# Tuning an antibody against silkworm TDRD12

The starting design is an antibody Fv, modelled against a patch of strands and loops on TDRD12, a putative ATP-dependent RNA helicase from Bombyx mori.

Target sequence: LSKPKICWSQNKNTVKLKILIAGIEDYKLKIEDRAVAFSANHCDVEYGFKLELYGVVDVNKSRHSNKGQYVLVTMTKLMCRNWLALT

Starting design: VH: QVQLVQSGAEVKKPGASVKVSCKAFGYTFTGYYMHWVRQAPGQGLEWVGWINPNYGYTKYAQKFQGRVTMTRDTSISTAYMELSRLRSDDTAVYYCARWDEDWDFGAFDIWGQGTMVTVSS VL: DIQMTQSPSSVSASVGDRVTIACRASQDISSYLNWYQQRPGKAPQLLIYAASSLQSGVPSRFSGSGSGTDFTLTINSLQPEDFATYYCQQYDSFPYTFGGGTKLEIK

Co-folded model of the target and the binder:
């Protein structure tokens, strides 16, 4: 199971995660209070990961989309503070 | 000066193929995705696809899948779009456009001048 | 695919007028929306990115607003060079899609 390259950024309210797989058709993404899970089958390669997040997120105010060049995950923090790390 | 310069107008018969070129000037060609967008006469803009010029990866809009091929030659900073099995409703101006992105916000900040492709009997 | 609906399809206005152009997305696209201007016979040019950020070199009479599904381009004090067609474009989700355009004509 291949782990895609990821990068992330934040502000006090939000954590953004880029999943760097270009041109995927379908994927599954699940956001939980303190975890995010990804899976996709792309070009005959199975991709997946699960991250245990540093802080707690508001699932109902979090979203994701296929941006074409990557999948973007935008998670709203439950506590408006900078995280020391993604995980 | 940053610019994209496209090849000249083409007149083709139905069933033929056309290959349009787009030469980049004034920036690092491999650092930005190149997209192709077309516009039929008197109509709006329609996205055709993109190419990653560094690795050659491509993605096409579903309606063009199987008929379009996007390529590039990094040694001359040039992108190409080839459209096969032409039909009259492929008559359009074809633009190349650079996608400039700052983390998650991006836009087509530089466009070529356009290449008119006319498909007629 | 996300459908982008522009309204009106055309507007007649005079130099000096204020014009607003609407763009509605079929789903929430956050602020991942751009505006382009296309003068007759020319390639499109970027005006606004990230819904409200003015591209370098674009006059301040242009402004963009909105997020989610409803977006507006406003042109204050129209100039003769502003008579063109305007397109919104979303990039929240692949594939990228454009609105149908709004043609701004001189009255």
């Amino acid at each position: 199971l291949s782990k895609p390259k990821i990068c992330w950024s934040q502000n006090k309210n939000t954590v953004k995660l880029k999943i760097l797989i270009a041109g995927i058709e379908d994927y599954k993404l699940k956001i939980e209070d303190r975890a995010v899970a990804f899976s996709a089958n792309h070009c005959d390669v199975e991709y997946g990961f699960k991250l245990e997040l540093y802080g707690v997120v508001d699932v109902n105010k979090s979203r994701h989309s296929n941006k074409g060049q990557y999948v973007l995950v935008t998670m709203t923090k439950l506590m408006c503070r900078n995280w020391l790390a993604l995980t | 000066q940053v610019q994209l310069v496209q090849s000249g107008a083409e007149v083709k018969k139905p069933g033929a193929s056309v290959k349009v070129s787009c030469k980049a000037f004034g920036y690092t060609f491999t650092g930005y995705y190149m997209h192709w967008v077309r516009q039929a006469p008197g109509q709006g803009l329609e996205w055709v696809g993109w190419i990653n010029p560094n690795y050659g990866y491509t993605k096409y809009a579903q309606k063009f899948q199987g008929r379009v091929t996007m390529t590039r030659d990094t040694s001359i900073s040039t992108a190409y779009m080839e459209l096969s099995r032409l039909r009259s409703d492929d008559t359009a101006v074809y633009y190349c456009a650079r996608w400039d992105e700052d983390w998650d916000f991006g836009a087509f900040d530089i466009w070529g001048q356009g290449t008119m492709v006319t498909v007629s009997s | 695919d996300i459908q982008m609906t522009q309204s009106p399809s055309s507007v007649s206005a005079s130099v000096g007028d204020r014009v607003t152009i609407a763009c509605r997305a079929s789903q929430d696209i956050s602020s991942y929306l751009n505006w382009y201007q296309q003068r007759p016979g020319k390639a499109p040019q970027l005006l606004i990115y990230a819904a409200s950020s003015l591209q370098s070199g674009v006059p301040s009479r242009f402004s963009g607003s909105g997020s989610g599904t409803d977006f507006t381009l406003t042109i204050n004090s129209l100039q003769p060079e502003d008579f063109a067609t305007y397109y919104c474009q979303q990039y929240d989700s692949f594939p990228y899609t454009f609105g149908g355009g709004t043609k701004l004509e001189i009255k």

Numbering runs sequentially along each chain, without an antibody scheme. Heavy-chain W103 lies across target C7, W8, S9, K16 and K18, while its CDR-H3 neighbours E101 and D104 engage target Y70 and K16. Heavy-chain Y33 meets target Q69, and heavy-chain W50 and K59 cover target A22, G23 and E25. The light chain follows the target's R63 to G68 stretch, largely through hydrogen bonds involving backbone atoms.

All structures and binding effects here are computed, and none has been tested experimentally.

## Heavy-chain Y55→T

Q: Is heavy-chain Y55→T likely to harm binding?

A: No, it is likely beneficial. This CDR-H2 position trades an aromatic ring for a small polar side chain. Neither steadily touches the target, so contacts do not explain the gain. This mutant becomes the working design.

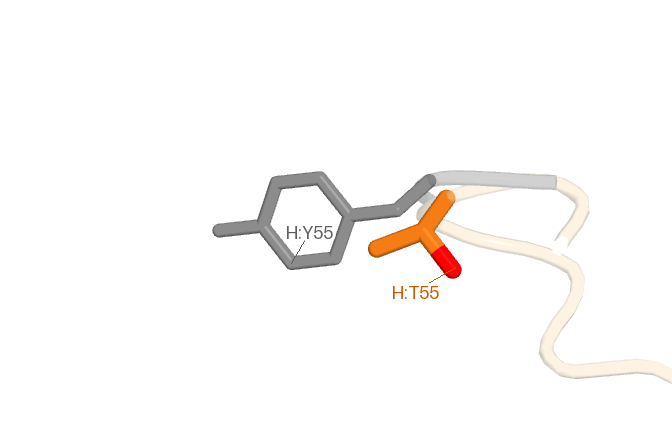
Heavy-chain Y55→T, with the old side chain gray and the new one orange; target residues, blue in these close-ups, are too distant to appear. Only one of the repeated predictions is pictured each time, with dashes for its possible hydrogen bonds; a bond that most other predictions lack is treated as absent in the text.

## Heavy-chain T55→S/Y57→W

Q: Does heavy-chain T55→S/Y57→W weaken the interaction with the target?

A: No, the predicted interaction is essentially unaffected. Heavy-chain Y57 rests against target A22, and the larger tryptophan also reaches G23. Heavy-chain W50 picks up target Q69, while position 55 stays out of contact. The added packing brings no clear benefit, and the working design stays.

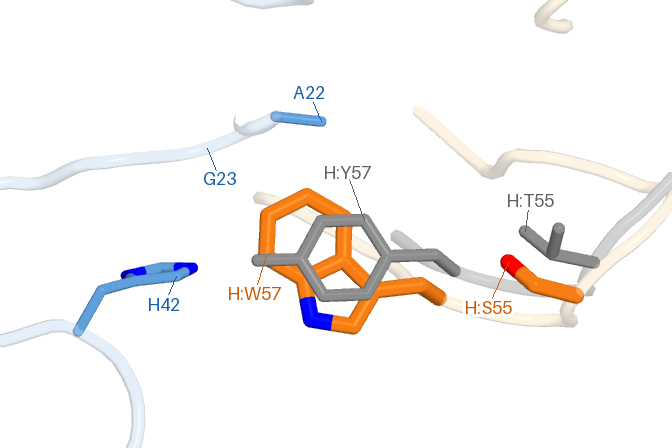
Heavy-chain T55→S/Y57→W, with target A22, G23 and H42.

## Heavy-chain T55→S/Y57→W/E101→D

Q: Does heavy-chain T55→S/Y57→W/E101→D reduce affinity?

A: Yes, predicted affinity falls sharply. Only E101→D separates this mutant from the previous one, implicating the shorter acid in this combination. Aspartate still hydrogen-bonds to and touches target Y70. However, heavy-chain W57 now sits against target C43, and heavy-chain K59 loses its bond to the target's G23 backbone.

Light-chain D92 also gains bonds to target K67, so the binder may be shifting as a whole. None of these changes is kept.

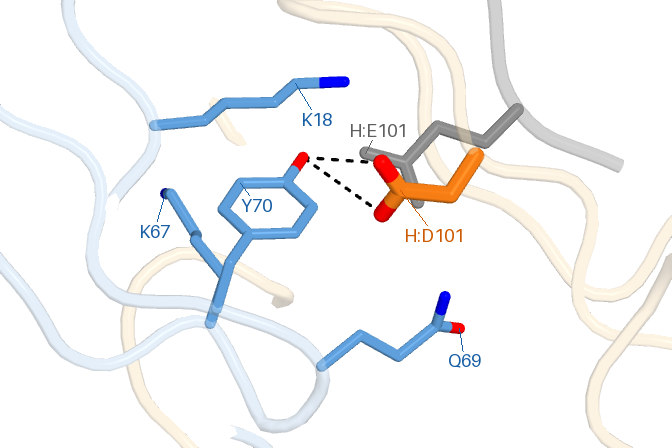
Heavy-chain E101→D, with target K18, K67, Q69 and Y70.

## Heavy-chain G31→D/T55→S

Q: How should heavy-chain G31→D/T55→S rank against the working design?

A: Level with it in predicted binding. Neither position has a steady target partner before or after, so the new CDR-H1 charge goes unused. Heavy-chain W50 again picks up target Q69, and the working design stands.

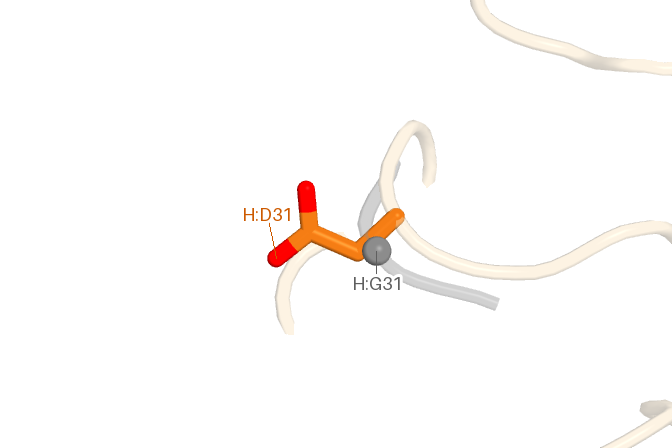
Heavy-chain G31→D, with no target residue near enough to draw.

## Heavy-chain N54→Y/T55→S/E101→D

Q: Is heavy-chain N54→Y/T55→S/E101→D likely to harm binding?

A: Yes, it is likely slightly harmful. Heavy-chain position 101 gives up its hydrogen bond and packing with target Y70 and bonds to Q69 instead. The other two changed positions make no lasting contact.

Elsewhere, heavy-chain W50, Y57 and D104 gain contacts with target Q69, A22 and L72, respectively, which may cushion the loss. Both aspartate mutants fall behind, though by very different margins. This one is also set aside.

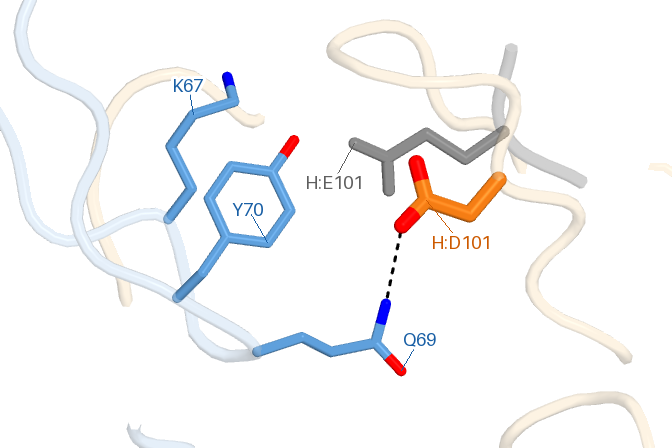
Heavy-chain E101→D, with target K67, Q69 and Y70.

## Heavy-chain G31→E/T55→S

Q: Does heavy-chain G31→E/T55→S weaken the interaction?

A: No, the modelled interaction is about as strong. The longer acid at position 31 still finds no target partner, and neither does the serine. Light-chain D28 gains a salt bridge to target R63, and heavy-chain D104 a backbone hydrogen bond to target K67, without evident benefit. Neither change carries forward.

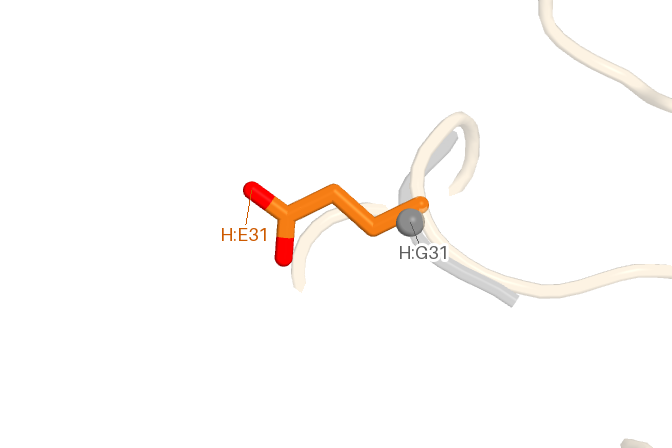
Heavy-chain G31→E, with no target residue within drawing range.

## Heavy-chain T55→E

Q: Does heavy-chain T55→E reduce affinity?

A: No, predicted affinity increases. Like threonine, glutamate makes no steady target contact here. The salt bridge between light-chain D28 and target R63 appears, but it also appears in the previous, neutral mutant. Long-range attraction to this lysine-rich target surface is conceivable, though the contacts leave the cause open. This becomes the working design.

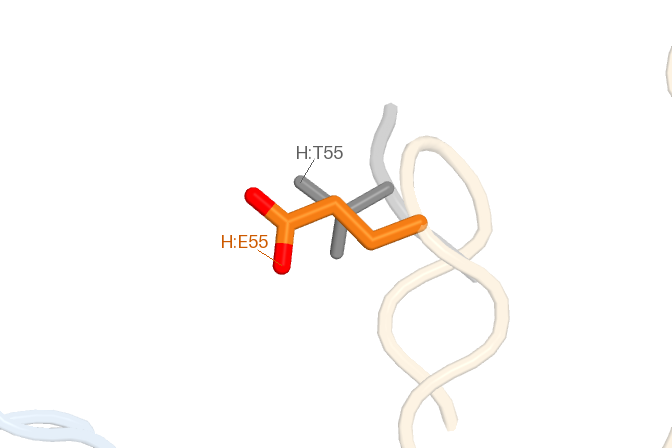
Heavy-chain T55→E, with no target residue close enough to show.

## Heavy-chain E55→S/D102→E

Q: Where should heavy-chain E55→S/D102→E rank against the working design?

A: Level with it in computed binding. Neither position engages the target before or after. Heavy-chain W50 trades target G23 for G68 and Q69, heavy-chain E101 adds a bond to target Q69, and light-chain D28 loses its salt bridge.

Giving up heavy-chain E55 has no clear cost in this pairing, which cautions against a simple charge explanation. The working design keeps E55 and D102.

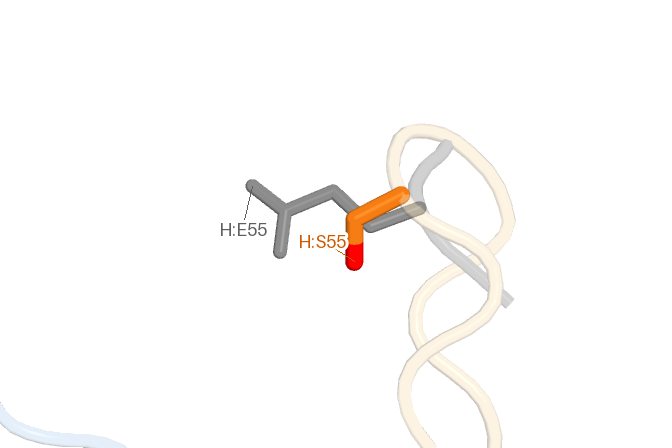
Heavy-chain E55→S, with no target residue in drawing range.

## Heavy-chain E55→S/E101→Y

Q: Is heavy-chain E55→S/E101→Y likely to harm binding?

A: Yes, it is likely harmful. Tyrosine lies against target Q69 and Y70 and bonds to the K67 backbone, but lacks glutamate's hydrogen bond to Y70. Heavy-chain K59 loses packing with target G23 and E25, and heavy-chain W103 with target K16, although CDR-H3 gains other contacts.

Since E55→S is tolerated in the previous mutant, the likelier cause is the bulky, uncharged ring replacing an acid near target lysines. Both changes are dropped.

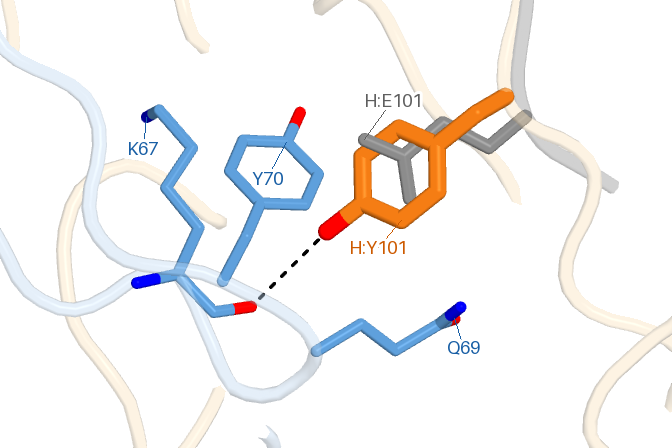
Heavy-chain E101→Y, with target K67, Q69 and Y70.

## Heavy-chain E55→S/G106→E

Q: Does heavy-chain E55→S/G106→E weaken the interaction?

A: No, its predicted strength is essentially unchanged. Where glycine has no steady contact, heavy-chain E106 forms a salt bridge with target K67 and both touches and hydrogen-bonds to Y70. Position 55 remains unengaged.

Meanwhile, heavy-chain E101 swaps its bond to target Y70 for a salt bridge with K18, and heavy-chain K59 loses packing. The gains and losses may cancel, and the working design stays.

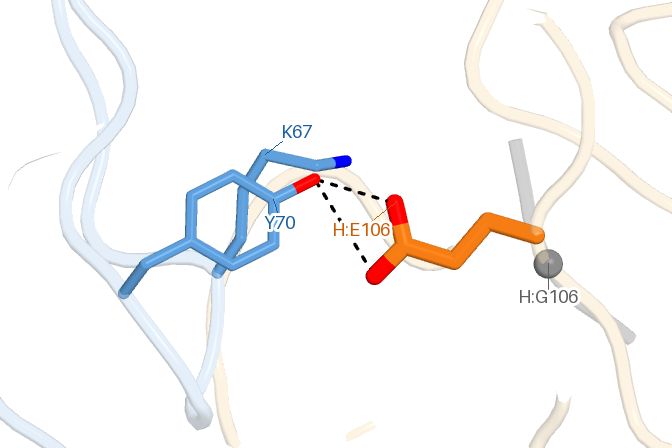
Heavy-chain G106→E, with target K67 and Y70.

## Heavy-chain Y33→W/I110→V and light-chain A51→S/S93→W

Q: Does combining heavy-chain Y33→W/I110→V with light-chain A51→S/S93→W reduce affinity?

A: No, affinity is predicted to rise. Heavy-chain W33 keeps tyrosine's contact with target Q69 and extends to A22. Light-chain W93 settles against target S65 and N66, which serine only grazes. Heavy-chain W50 also gains packing with target G68 and Q69, and light-chain Y91 with target K67, while light-chain D28 loses its salt bridge.

The other two changed positions stay out of contact. Broader aromatic coverage is therefore a plausible explanation, but no mutant isolates either tryptophan. All four changes enter the working design.

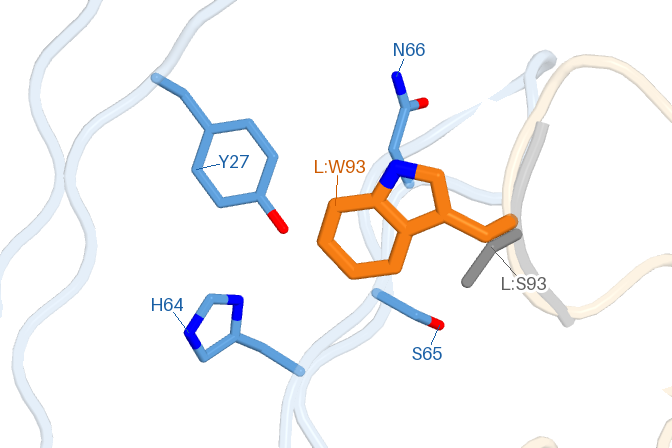
Light-chain S93→W, with target Y27, H64, S65 and N66.

## Heavy-chain D100→S

Q: How should heavy-chain D100→S rank against the working design?

A: Level with it in expected binding. Despite sitting in CDR-H3, neither aspartate nor serine holds a target contact. Light-chain F94 loses packing with target N66 at no apparent cost. The change is not kept.

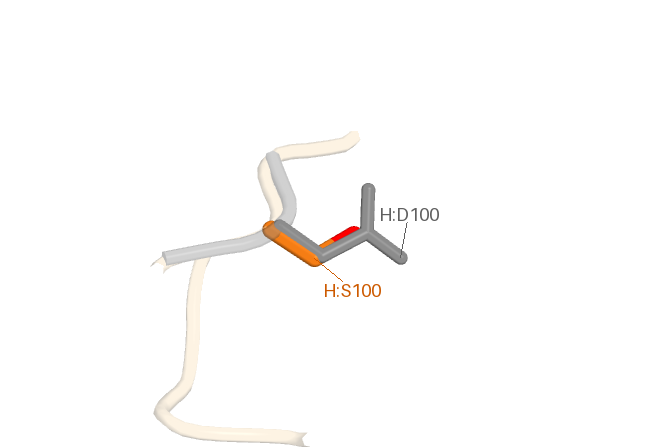
Heavy-chain D100→S, with no target residue near enough to appear.

## Heavy-chain W33→S/W50→S

Q: Is heavy-chain W33→S/W50→S likely to harm binding?

A: Yes, it is likely very harmful. Together, the tryptophans cover target A22, G68 and Q69. With two serines, the binder cannot be placed reliably, so its new contacts are unknown. The large rings probably support the fit against these loops, though their separate contributions are unresolved. The working design keeps both.

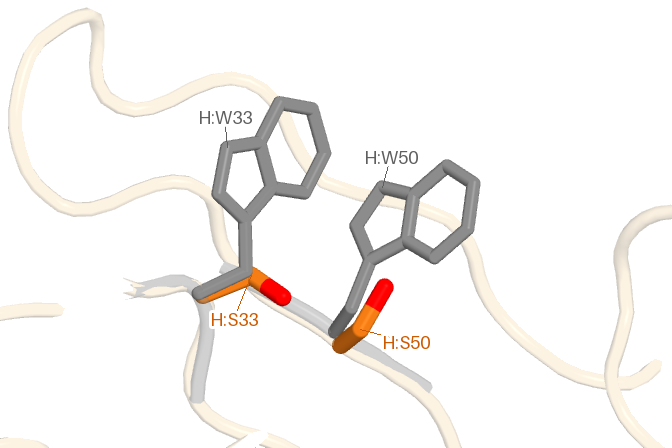
Heavy-chain W33→S/W50→S, with the old binder overlaid on the new pose and no target residue close enough to draw.

## Heavy-chain Y32→H/D102→K and light-chain A50→D

Q: Does heavy-chain Y32→H/D102→K with light-chain A50→D weaken the interaction?

A: No, the modelled interaction holds steady. None of these positions has a lasting target contact before or after, which may be why even a charge reversal is tolerated. Heavy-chain D104 reaches target L72 and light-chain W93 reaches target Y27, while light-chain D28 and F94 lose contacts with target R63 and N66. The working design is unchanged.

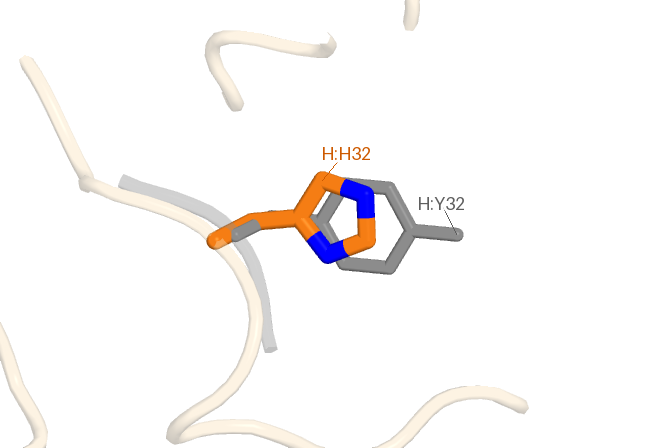
Heavy-chain Y32→H, with no target residue near enough to show.

## The final design

The best design carries heavy-chain Y33→W/Y55→E/I110→V and light-chain A51→S/S93→W. Its predicted binding is far better than the starting design's, and its interface is confidently modelled.

Final sequence: VH: QVQLVQSGAEVKKPGASVKVSCKAFGYTFTGYWMHWVRQAPGQGLEWVGWINPNEGYTKYAQKFQGRVTMTRDTSISTAYMELSRLRSDDTAVYYCARWDEDWDFGAFDVWGQGTMVTVSS VL: DIQMTQSPSSVSASVGDRVTIACRASQDISSYLNWYQQRPGKAPQLLIYASSSLQSGVPSRFSGSGSGTDFTLTINSLQPEDFATYYCQQYDWFPYTFGGGTKLEIK

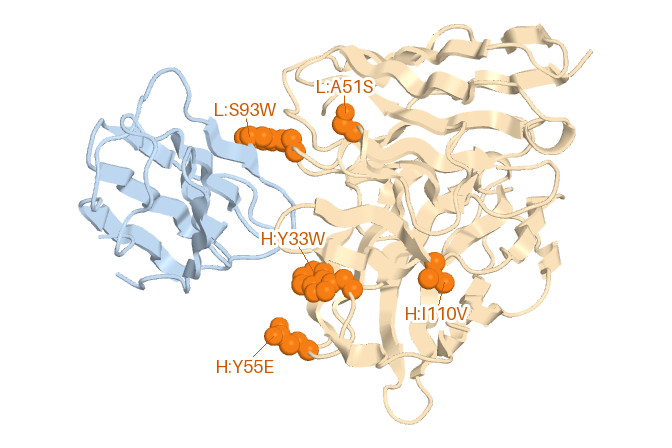
The final complex, with the target pale blue, the binder pale orange and side chains that differ from the start as orange spheres.

## What this target wants from a binder

The predictions favor large aromatics at heavy-chain 33 and 50, against target A22, G68 and Q69, alongside light-chain W93 over target S65 and N66. At heavy-chain 101, beside target Y70, they favor glutamate. At heavy-chain 55, threonine improves on tyrosine and glutamate on threonine, for reasons the contacts do not reveal.

Other interface residues are never varied, so their value is inferred from structure alone. Heavy-chain W103 spreads a broad ring over the target's strands, and light-chain Y32, Y91, F94 and Y96 hold the target's N66 to G68 stretch. Complementary charges pair heavy-chain K59 with target E25, heavy-chain D104 with target K16, and light-chain D92 with target R63.

The predictions argue against shrinking heavy-chain 33 and 50 together, or placing aspartate or tyrosine at heavy-chain 101. They also give little reason to chase an extra salt bridge for its own sake, especially when it displaces existing contacts.